The target is a DUF357 domain-containing protein from unclassified Candidatus Bathyarchaeota: MNENLRLRVKVYIQKTRKVLEEIRIKRPFPVLNETLIDEVLDHIKRYAEDAEFYFEKKDFETALASISYCEGLLDALKLLKIADFEWPTVQS

The starting minibinder has 90 residues: GDDDDDDDASILVGLGIVFPILKAFNKVKKRMLKAAGGEDSEKALKAFNAFKDERKEIEKLLLKIYGVSDEVIEKVFDIVGDAWDEYAEQ

The predicted pose of the binder on its target:
């Protein structure tokens, strides 16, 4: 078991949980688009939950992949100006 | 009337939406590989690449949010998907 990998994945999961608690969706879109945005957010939340599940099973490589996918989606939403949030940048 | 040749402009809009998505995923993929290190990164990469089809579904949802038509979405995927898939698998 790679202790450094476990600690890194734990931090990534914690940072992602904070982002999901604080994330704000910018400007509402037409009604159909609100449903699509909800689908995207549900997808992100599901992968964060999967990362926690694999982390608890000590499958840290799969947990890392799942949380990395989740972070990629969140970063994409921010770049597209659909969502507003900040990644925690300090190690505490 | 409106110009039916606006497909080129719509494709550029679609590429502008997909590019931030691909940039974000390339950044986190590189960080993921460094965090896993060595041969542990192969399992992580395989799991990450298995999300490719789901990423394309999310790209489709995001393109629809910006009003890009289904026909233009398919053209955007033709332009970007094959090239990106080759890049991502290296």
């Amino acid at each position: 078991m790679n202790e450094n990998l476990r600690l890194r994945v734990k931090v990534y999961i914690q940072k992602t949980r904070k982002v999901l608690e604080e994330i704000r969706i910018k400007r509402p879109f037409p009604v159909l688009n609100e449903t699509l945005i909800d689908e995207v957010l549900d997808h992100i939340k599901r992968y964060a939950e999967d990362a926690e599940f694999y982390f608890e099973k000590k499958d840290f490589e799969t947990a890392l992949a799942s949380i990395s996918y989740c972070e990629g989606l969140l970063d994409a939403l921010k770049l597209l100006k659909i969502a507003d949030f900040e990644w925690p940048t300090v190690q505490s | 009337g409106d110009d039916d040749d606006d497909d080129d402009a719509s494709i550029l809009v679609g590429l502008g939406i997909v590019f931030p998505i691909l940039k974000a995923f390339n950044k986190v993929k590189k960080r993921m590989l460094k965090a896993a290190g060595g041969e542990d990164s192969e399992k992580a990469l395989k799991a990450f690449n298995a999300f490719k089809d789901e990423r394309k579904e999310i790209e489709k949802l995001l393109l629809k949010i910006y009003g890009v038509s289904d026909e233009v979405i398919e053209k955007v995927f033709d332009i970007v998907g094959d090239a990106w898939d080759e890049y991502a698998e290296q």

The site is mostly helical. Target residues A65, Y69, G72, L73 and A76 form its middle, with E61 toward one end and F29, L80 and I82 toward the other. Two binder helices lie against it, and each design mutates the parent sequence, the best one so far. Every structure and change in binding here is computed, and none is measured.

## Design 1: V28L/L61M

Binder V28, in the first helix, touches target E71 and G72, while L61, in the second, touches target E39 and V40. Does V28L/L61M loosen the binder's hold?

Yes, the predicted hold is far weaker. Both positions keep their partners and M61 adds target H43, but binder R31 loses its hydrogen bond to target S68. Leucine may be too bulky opposite G72, though neither mutation is tested alone.

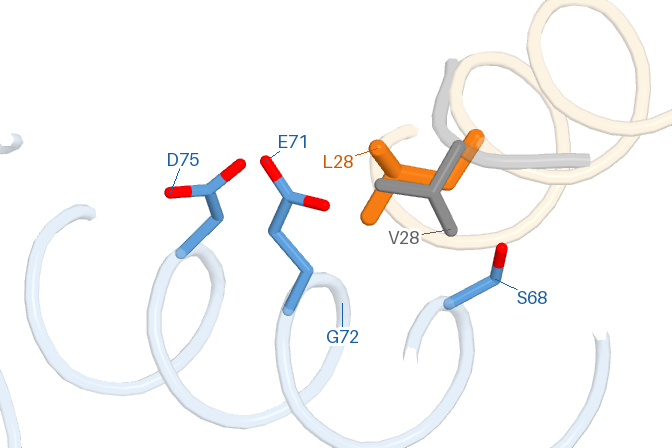
V28L beside target E71 and G72, with the old side chain gray, the new one orange and target residues blue. Each close-up shows one of several predicted models, with close polar atoms joined by dashes; the text goes by what most predictions agree on, which may be fewer bonds.

## Design 2: E54G/Y66F

In the second helix, binder E54 hydrogen-bonds to target Y47, and binder Y66 bonds to the backbone of target L80 while touching I82. Does E54G/Y66F improve on the parent sequence?

No, predicted binding is on a par, and the parent stays. G54 scarcely reaches the target, F66 keeps only I82, and binder F51 gains a backbone hydrogen bond to target Y69. Neither lost bond seems essential, although the new one may compensate.

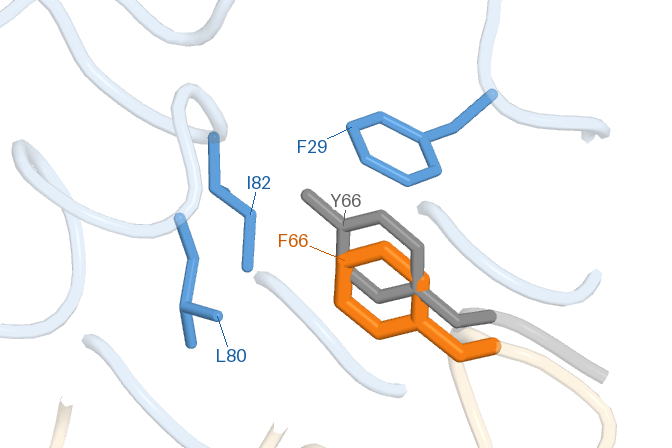
Y66F beside target F29, L80 and I82.

## Design 3: I21Y/A36Q

In the first helix, binder I21 rests on target A76 and L80, and binder A36 grazes target L5 and L64. Does I21Y/A36Q weaken or strengthen the association?

It greatly weakens the predicted association, and the binder cannot be placed reliably. A large, polar-tipped tyrosine may fit poorly on that nonpolar patch, but the glutamine could also contribute.

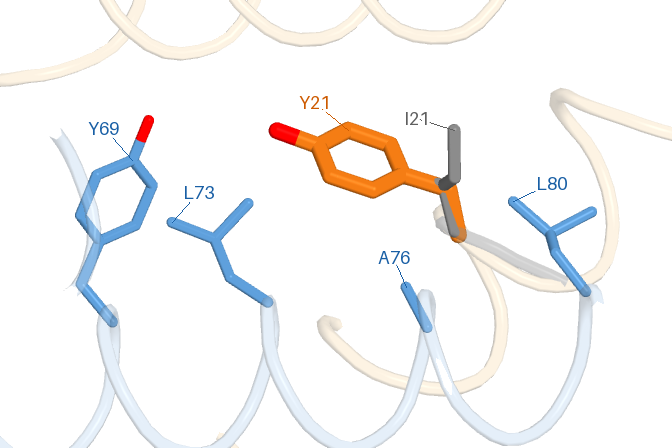
I21Y among target Y69, L73, A76 and L80.

## Design 4: F25S/R31F

Binder F25 covers target Y69, G72 and L73. Binder R31 touches target Y12, hydrogen-bonds to S68 and forms a salt bridge with E71. Does F25S/R31F reduce the hold?

Yes, the modelled hold drops sharply, leaving no trustworthy arrangement to inspect. Giving up both a central hydrophobic ring and a charge pair is the likely cost, in unknown shares.

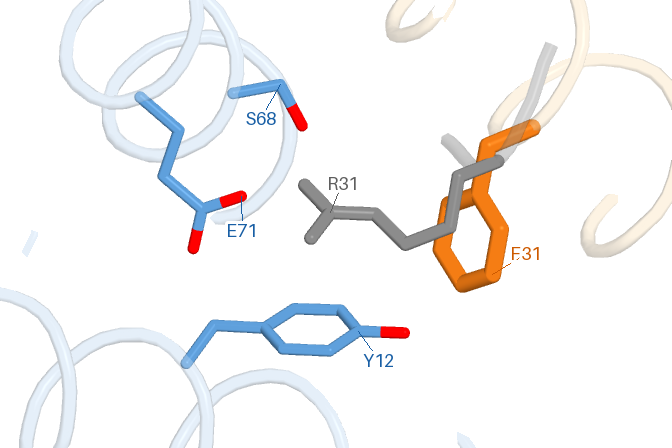
R31F, laid onto the earlier design's pose, beside target Y12, S68 and E71.

## Design 5: F48I/E54H

In the second helix, binder F48 lies against target A65, S68 and Y69, and binder E54 bonds to target Y47. Does F48I/E54H bind better than the parent sequence?

No, predicted binding declines steeply, and the binder's position becomes uncertain. Since position 54 tolerates glycine in design 2, suspicion falls on the lost F48 ring, though histidine could bring problems of its own.

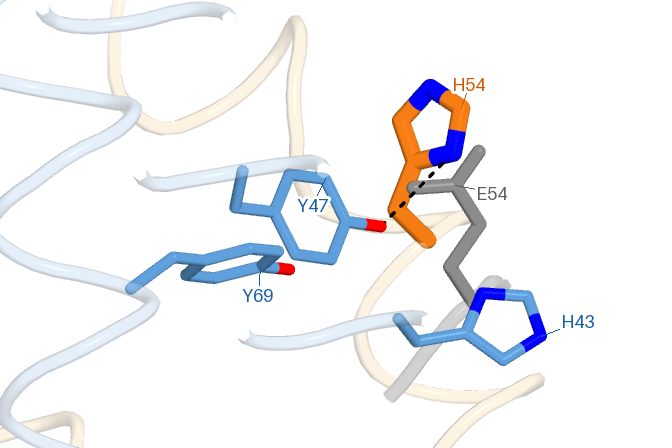
E54H near target H43, Y47 and Y69.

## Design 6: M32L

Binder M32 reaches from the first helix to target L64, A65 and S68. Is the association weaker or stronger with M32L?

It is predicted to be weaker. L32 keeps L64 and A65 but loses S68, while binder R31 loses its bond to S68 and binder Y66 leaves target I82. Branched leucine probably follows this surface less well than flexible methionine.

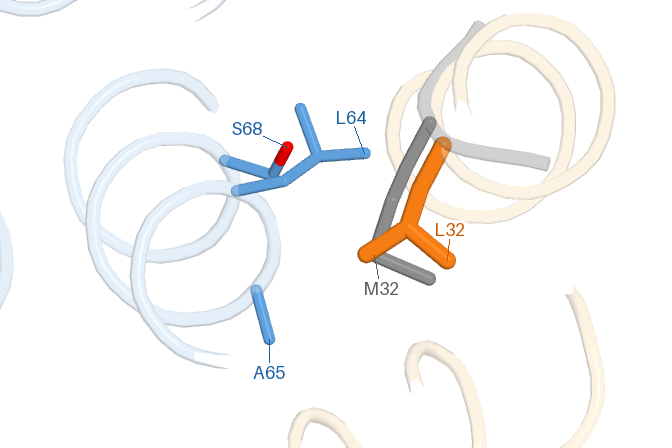
M32L against target L64, A65 and S68.

## Design 7: A24F

Binder A24, in the first helix, sits against target G72, D75 and A76. Does A24F loosen the grip?

Yes, the computed grip is looser. F24 trades G72 for target L79, binder I21 loses target L80, and binder R31 loses its bond to target S68. The ring may wedge apart helices that alanine lets lie close.

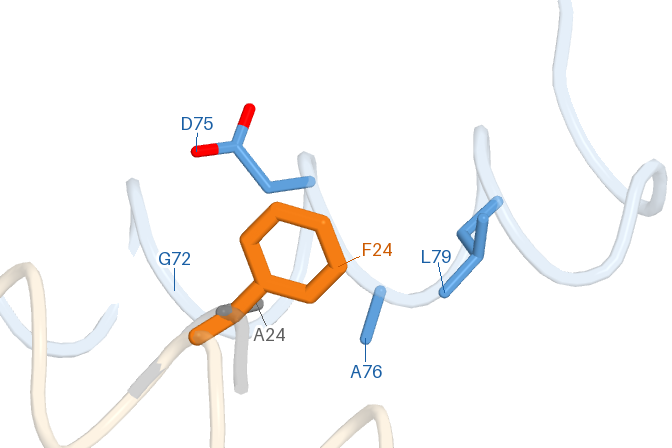
A24F beside target G72, D75, A76 and L79.

## Design 8: M32Y

The parent sequence still has M32 on target L64, A65 and S68. Does M32Y improve binding?

No, predicted binding is far poorer, and no dependable complex emerges. Taken with the leucine result, this suggests that the spot suits a slender, flexible chain better than a branch or a rigid ring.

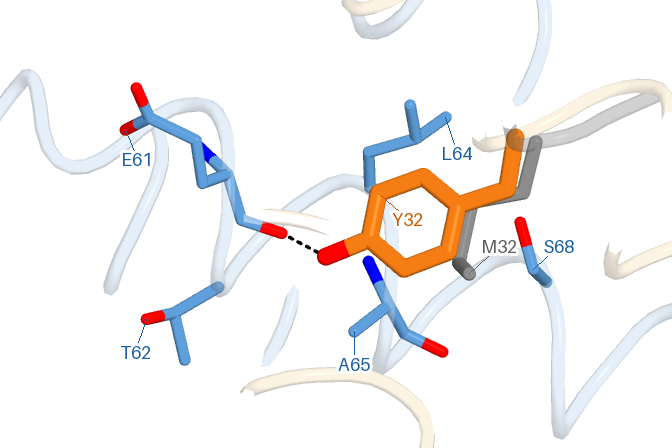
M32Y among target E61, T62, L64, A65 and S68.

## Design 9: I65V

Late in the second helix, binder I65 touches target F29, N33, L36 and I37, with a backbone hydrogen bond to N33. Does I65V weaken or strengthen the association?

It does neither appreciably in the prediction, so I65 stays. V65 keeps only L36 and I37, while binder L62 gains target L77, perhaps offsetting the loss. The bond from binder R31 to target S68 disappears here too, so its loss alone is unlikely to explain the earlier declines.

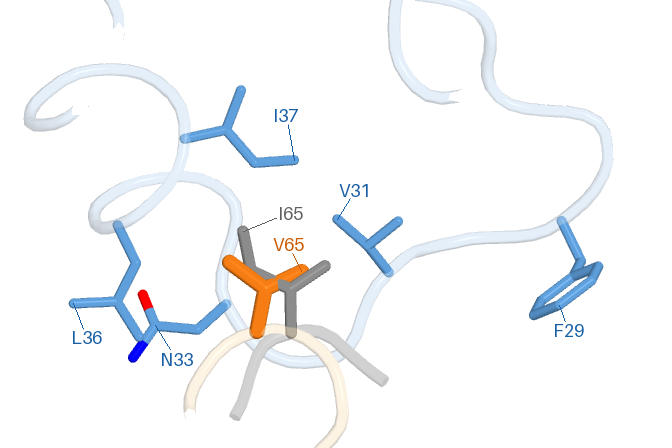
I65V near target F29, N33, L36 and I37.

## Design 10: R31M

Binder R31 meets target Y12 and S68 and pairs its positive charge with target E71. Does R31M reduce the hold?

Yes, the expected hold is reduced. M31 only brushes Y12 and E71, and a new hydrogen bond from binder D40 to target N2 does not make up the difference. The salt bridge and the contact with Y12 are probably what matter.

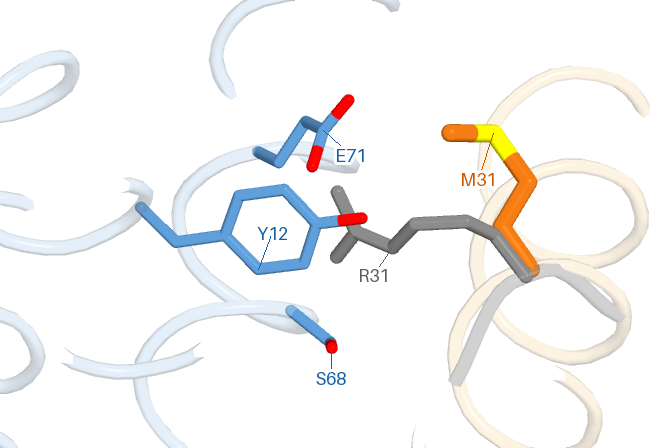
R31M beside target Y12, S68 and E71.

## Design 11: A24K/V28Q

Binder A24 and V28 sit a turn apart over target G72, the first also touching target D75 and A76, the second target E71. Does A24K/V28Q improve on the parent sequence?

No, modelled binding falls a long way, with no reliable placement of the binder. Lysine might in principle pair with D75, but two longer polar chains probably lack room where the helices approach so closely.

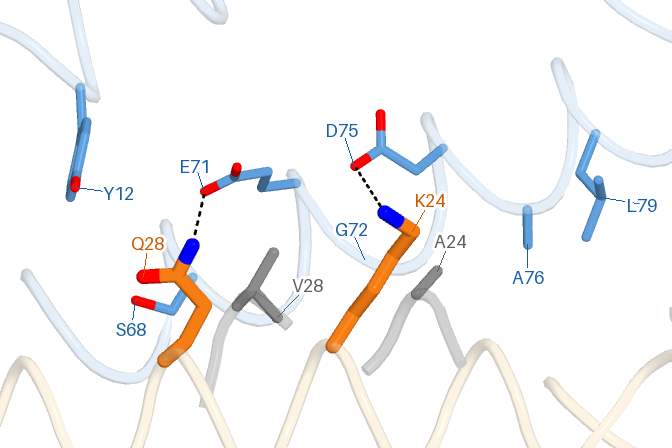
A24K/V28Q facing target E71, G72, D75 and A76.

## Design 12: I17M/K43D

Binder I17, in the first helix, touches target L80. Binder K43, in the second, forms a salt bridge with target D59 and touches E61. Which way does I17M/K43D move the association?

The predicted association is much weaker, and its geometry is uncertain. Placing aspartate beside two target acids plausibly turns attraction into repulsion, though a role for I17M cannot be excluded.

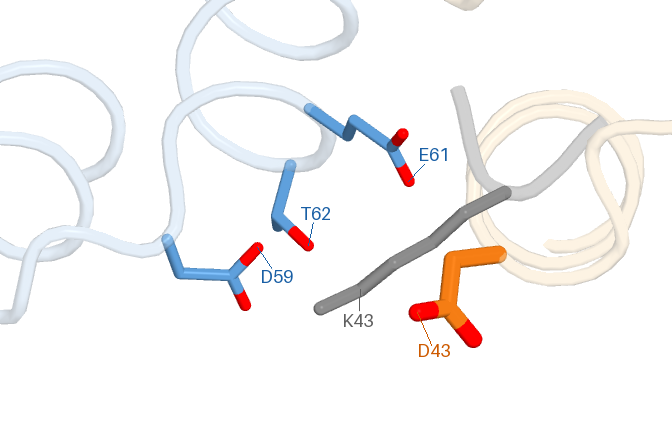
K43D near target D59, E61 and T62.

## Design 13: I17V/D40S

Binder I17 rests on target L80, and binder D40, early in the second helix, lies against the likewise negative target E61. Does I17V/D40S loosen the hold?

No, the predicted hold becomes firmer, and this design becomes the parent sequence. S40 hydrogen-bonds to E61, while V17 only skims L80. Replacing repulsion with a hydrogen bond is the likelier explanation, but the two mutations are not tested apart.

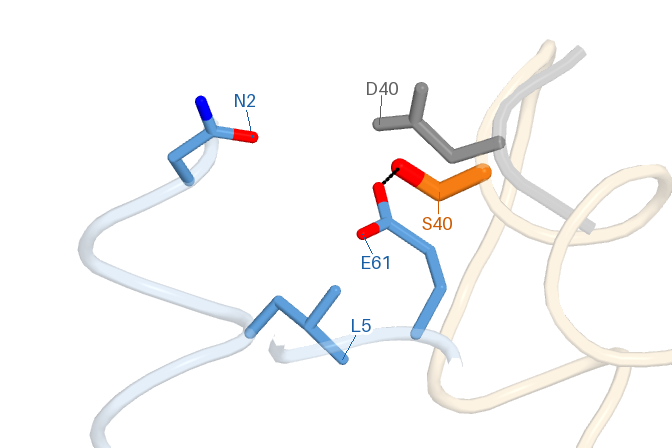
D40S beside target N2, L5 and E61.

## Design 14: P20A/K52A

Binder P20, in the first helix, contacts target L79 and L80, while K52, in the second, hardly reaches target Y69. Does P20A/K52A bind better than the new parent sequence?

No, computed binding is about level, and neither mutation is kept. A20 retains L80, and A52 makes no steady contact. Binder I21 loses target A76 and L80 as binder Y66 gains L80, so the packing may simply be redistributed.

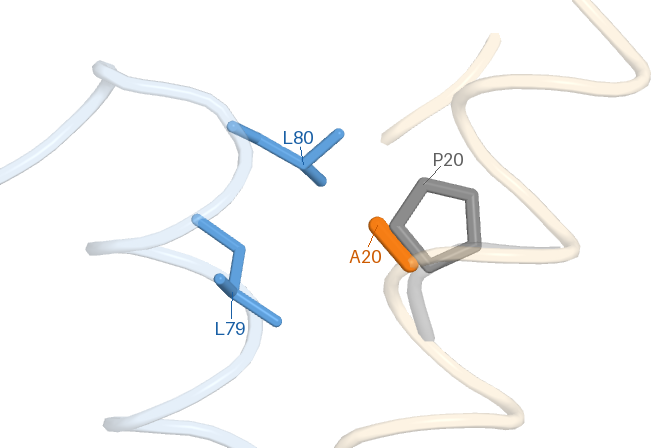
P20A beside target L79 and L80.

## Design 15: E54D

Binder E54 leans on target Y47 and hydrogen-bonds to it. Does E54D, one carbon shorter, weaken or strengthen the association?

It strengthens the predicted association and joins I17V/D40S in the parent sequence. D54 keeps both interactions with Y47 and adds target H43, although binder L62 loses target V40. The shorter acid may fit more snugly against the two rings, with less flexibility to give up on binding.

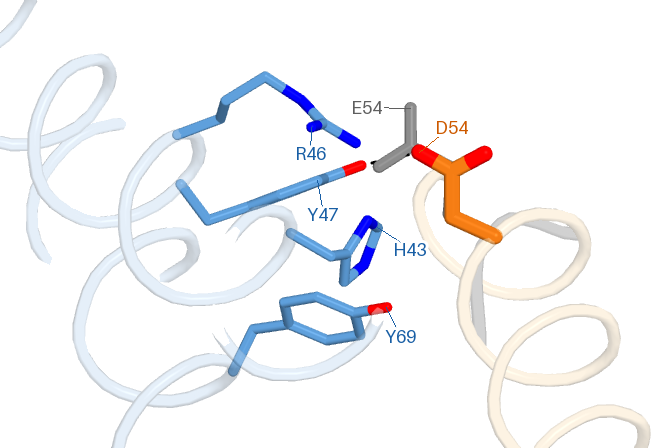
E54D among target H43, R46, Y47 and Y69.

## Design 16: A24F

In the current parent sequence, binder A24 touches target D75 and A76. Does A24F reduce the hold in this setting?

Yes, the modelled hold is again reduced. F24 adds target L79 and binder L62 regains target V40, but binder P20 loses target L80 and binder D54 loses target H43. As before, extra bulk seems to gain a local contact while disturbing others.

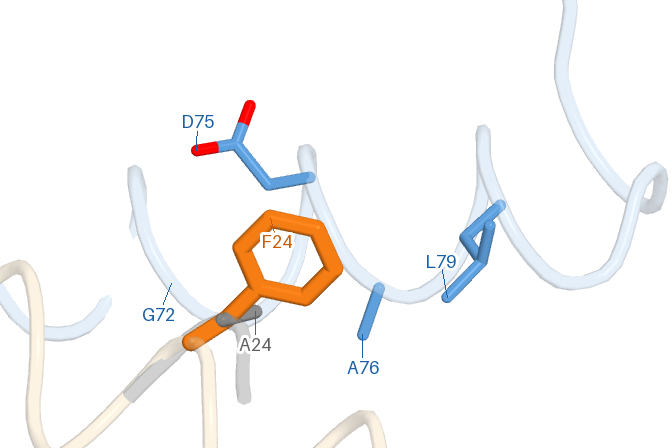
A24F against target G72, D75, A76 and L79.

## Design 17: A36I/R55H

Binder A36 lies just within reach of target N2, L5 and L64. Binder R55 rests on target Y69 and makes a backbone hydrogen bond to it. Does A36I/R55H improve binding?

No, predicted binding declines. I36 settles on L64, and H55 touches and hydrogen-bonds to Y69. Binder L62 and Y66 gain contacts, while binder I21, D54 and I58 lose target A76, H43 and V40, respectively. These mixed changes offer no clear cause.

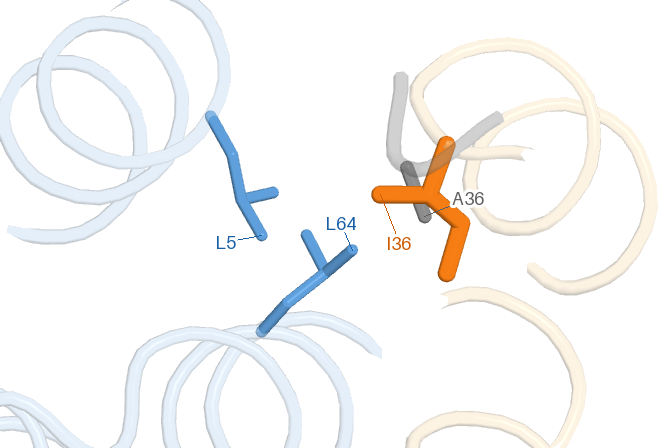
A36I beside target L5 and L64.

## Design 18: F51I

Binder F51, in the second helix, spans target Y47, A65, S66 and Y69. Is the association weaker or stronger with F51I?

It is predicted to be weaker. I51 keeps the two tyrosines but loses A65 and S66, and binder D54 loses target H43 as binder L62 regains target V40. Isoleucine apparently lacks the reach to fill the ring's space.

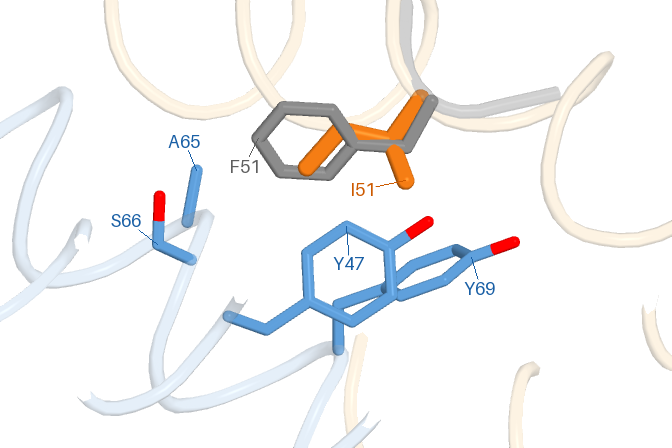
F51I among target Y47, A65, S66 and Y69.

## What the predictions favor

The best design is design 15, which carries I17V/D40S/E54D and is predicted to bind far better than the start: GDDDDDDDASILVGLGVVFPILKAFNKVKKRMLKAAGGESSEKALKAFNAFKDDRKEIEKLLLKIYGVSDEVIEKVFDIVGDAWDEYAEQ

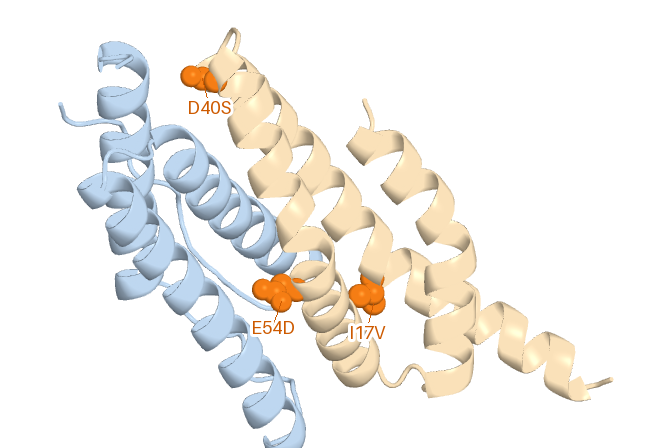
The final complex, with the target pale blue, the binder pale orange and the side chains that differ from the start as orange spheres.

The predictions favor a hydrophobic center, with binder F25, F48 and F51 gathered around target Y69, although only F51 is tested alone. Beside them, binder position 24 does best with small alanine, 32 with flexible methionine, and 31 with arginine to pair with target E71. Compact valine appears to suit position 28. Binder I21, I58, L61, L62 and I65 extend the nonpolar surface, while the outlying positions 20, 65 and 66 tolerate modest trimming.

At the polar edges, the favored binder has a short acid at 54, against target H43 and Y47. Near target E61, it has a neutral hydrogen-bonding residue at 40 and lysine at 43, both preferences inferred from paired mutations. The predictions argue against adding bulk opposite target G72 and A76, removing the central rings, putting a branch or ring at binder position 32, or bringing negative charge near target D59 and E61.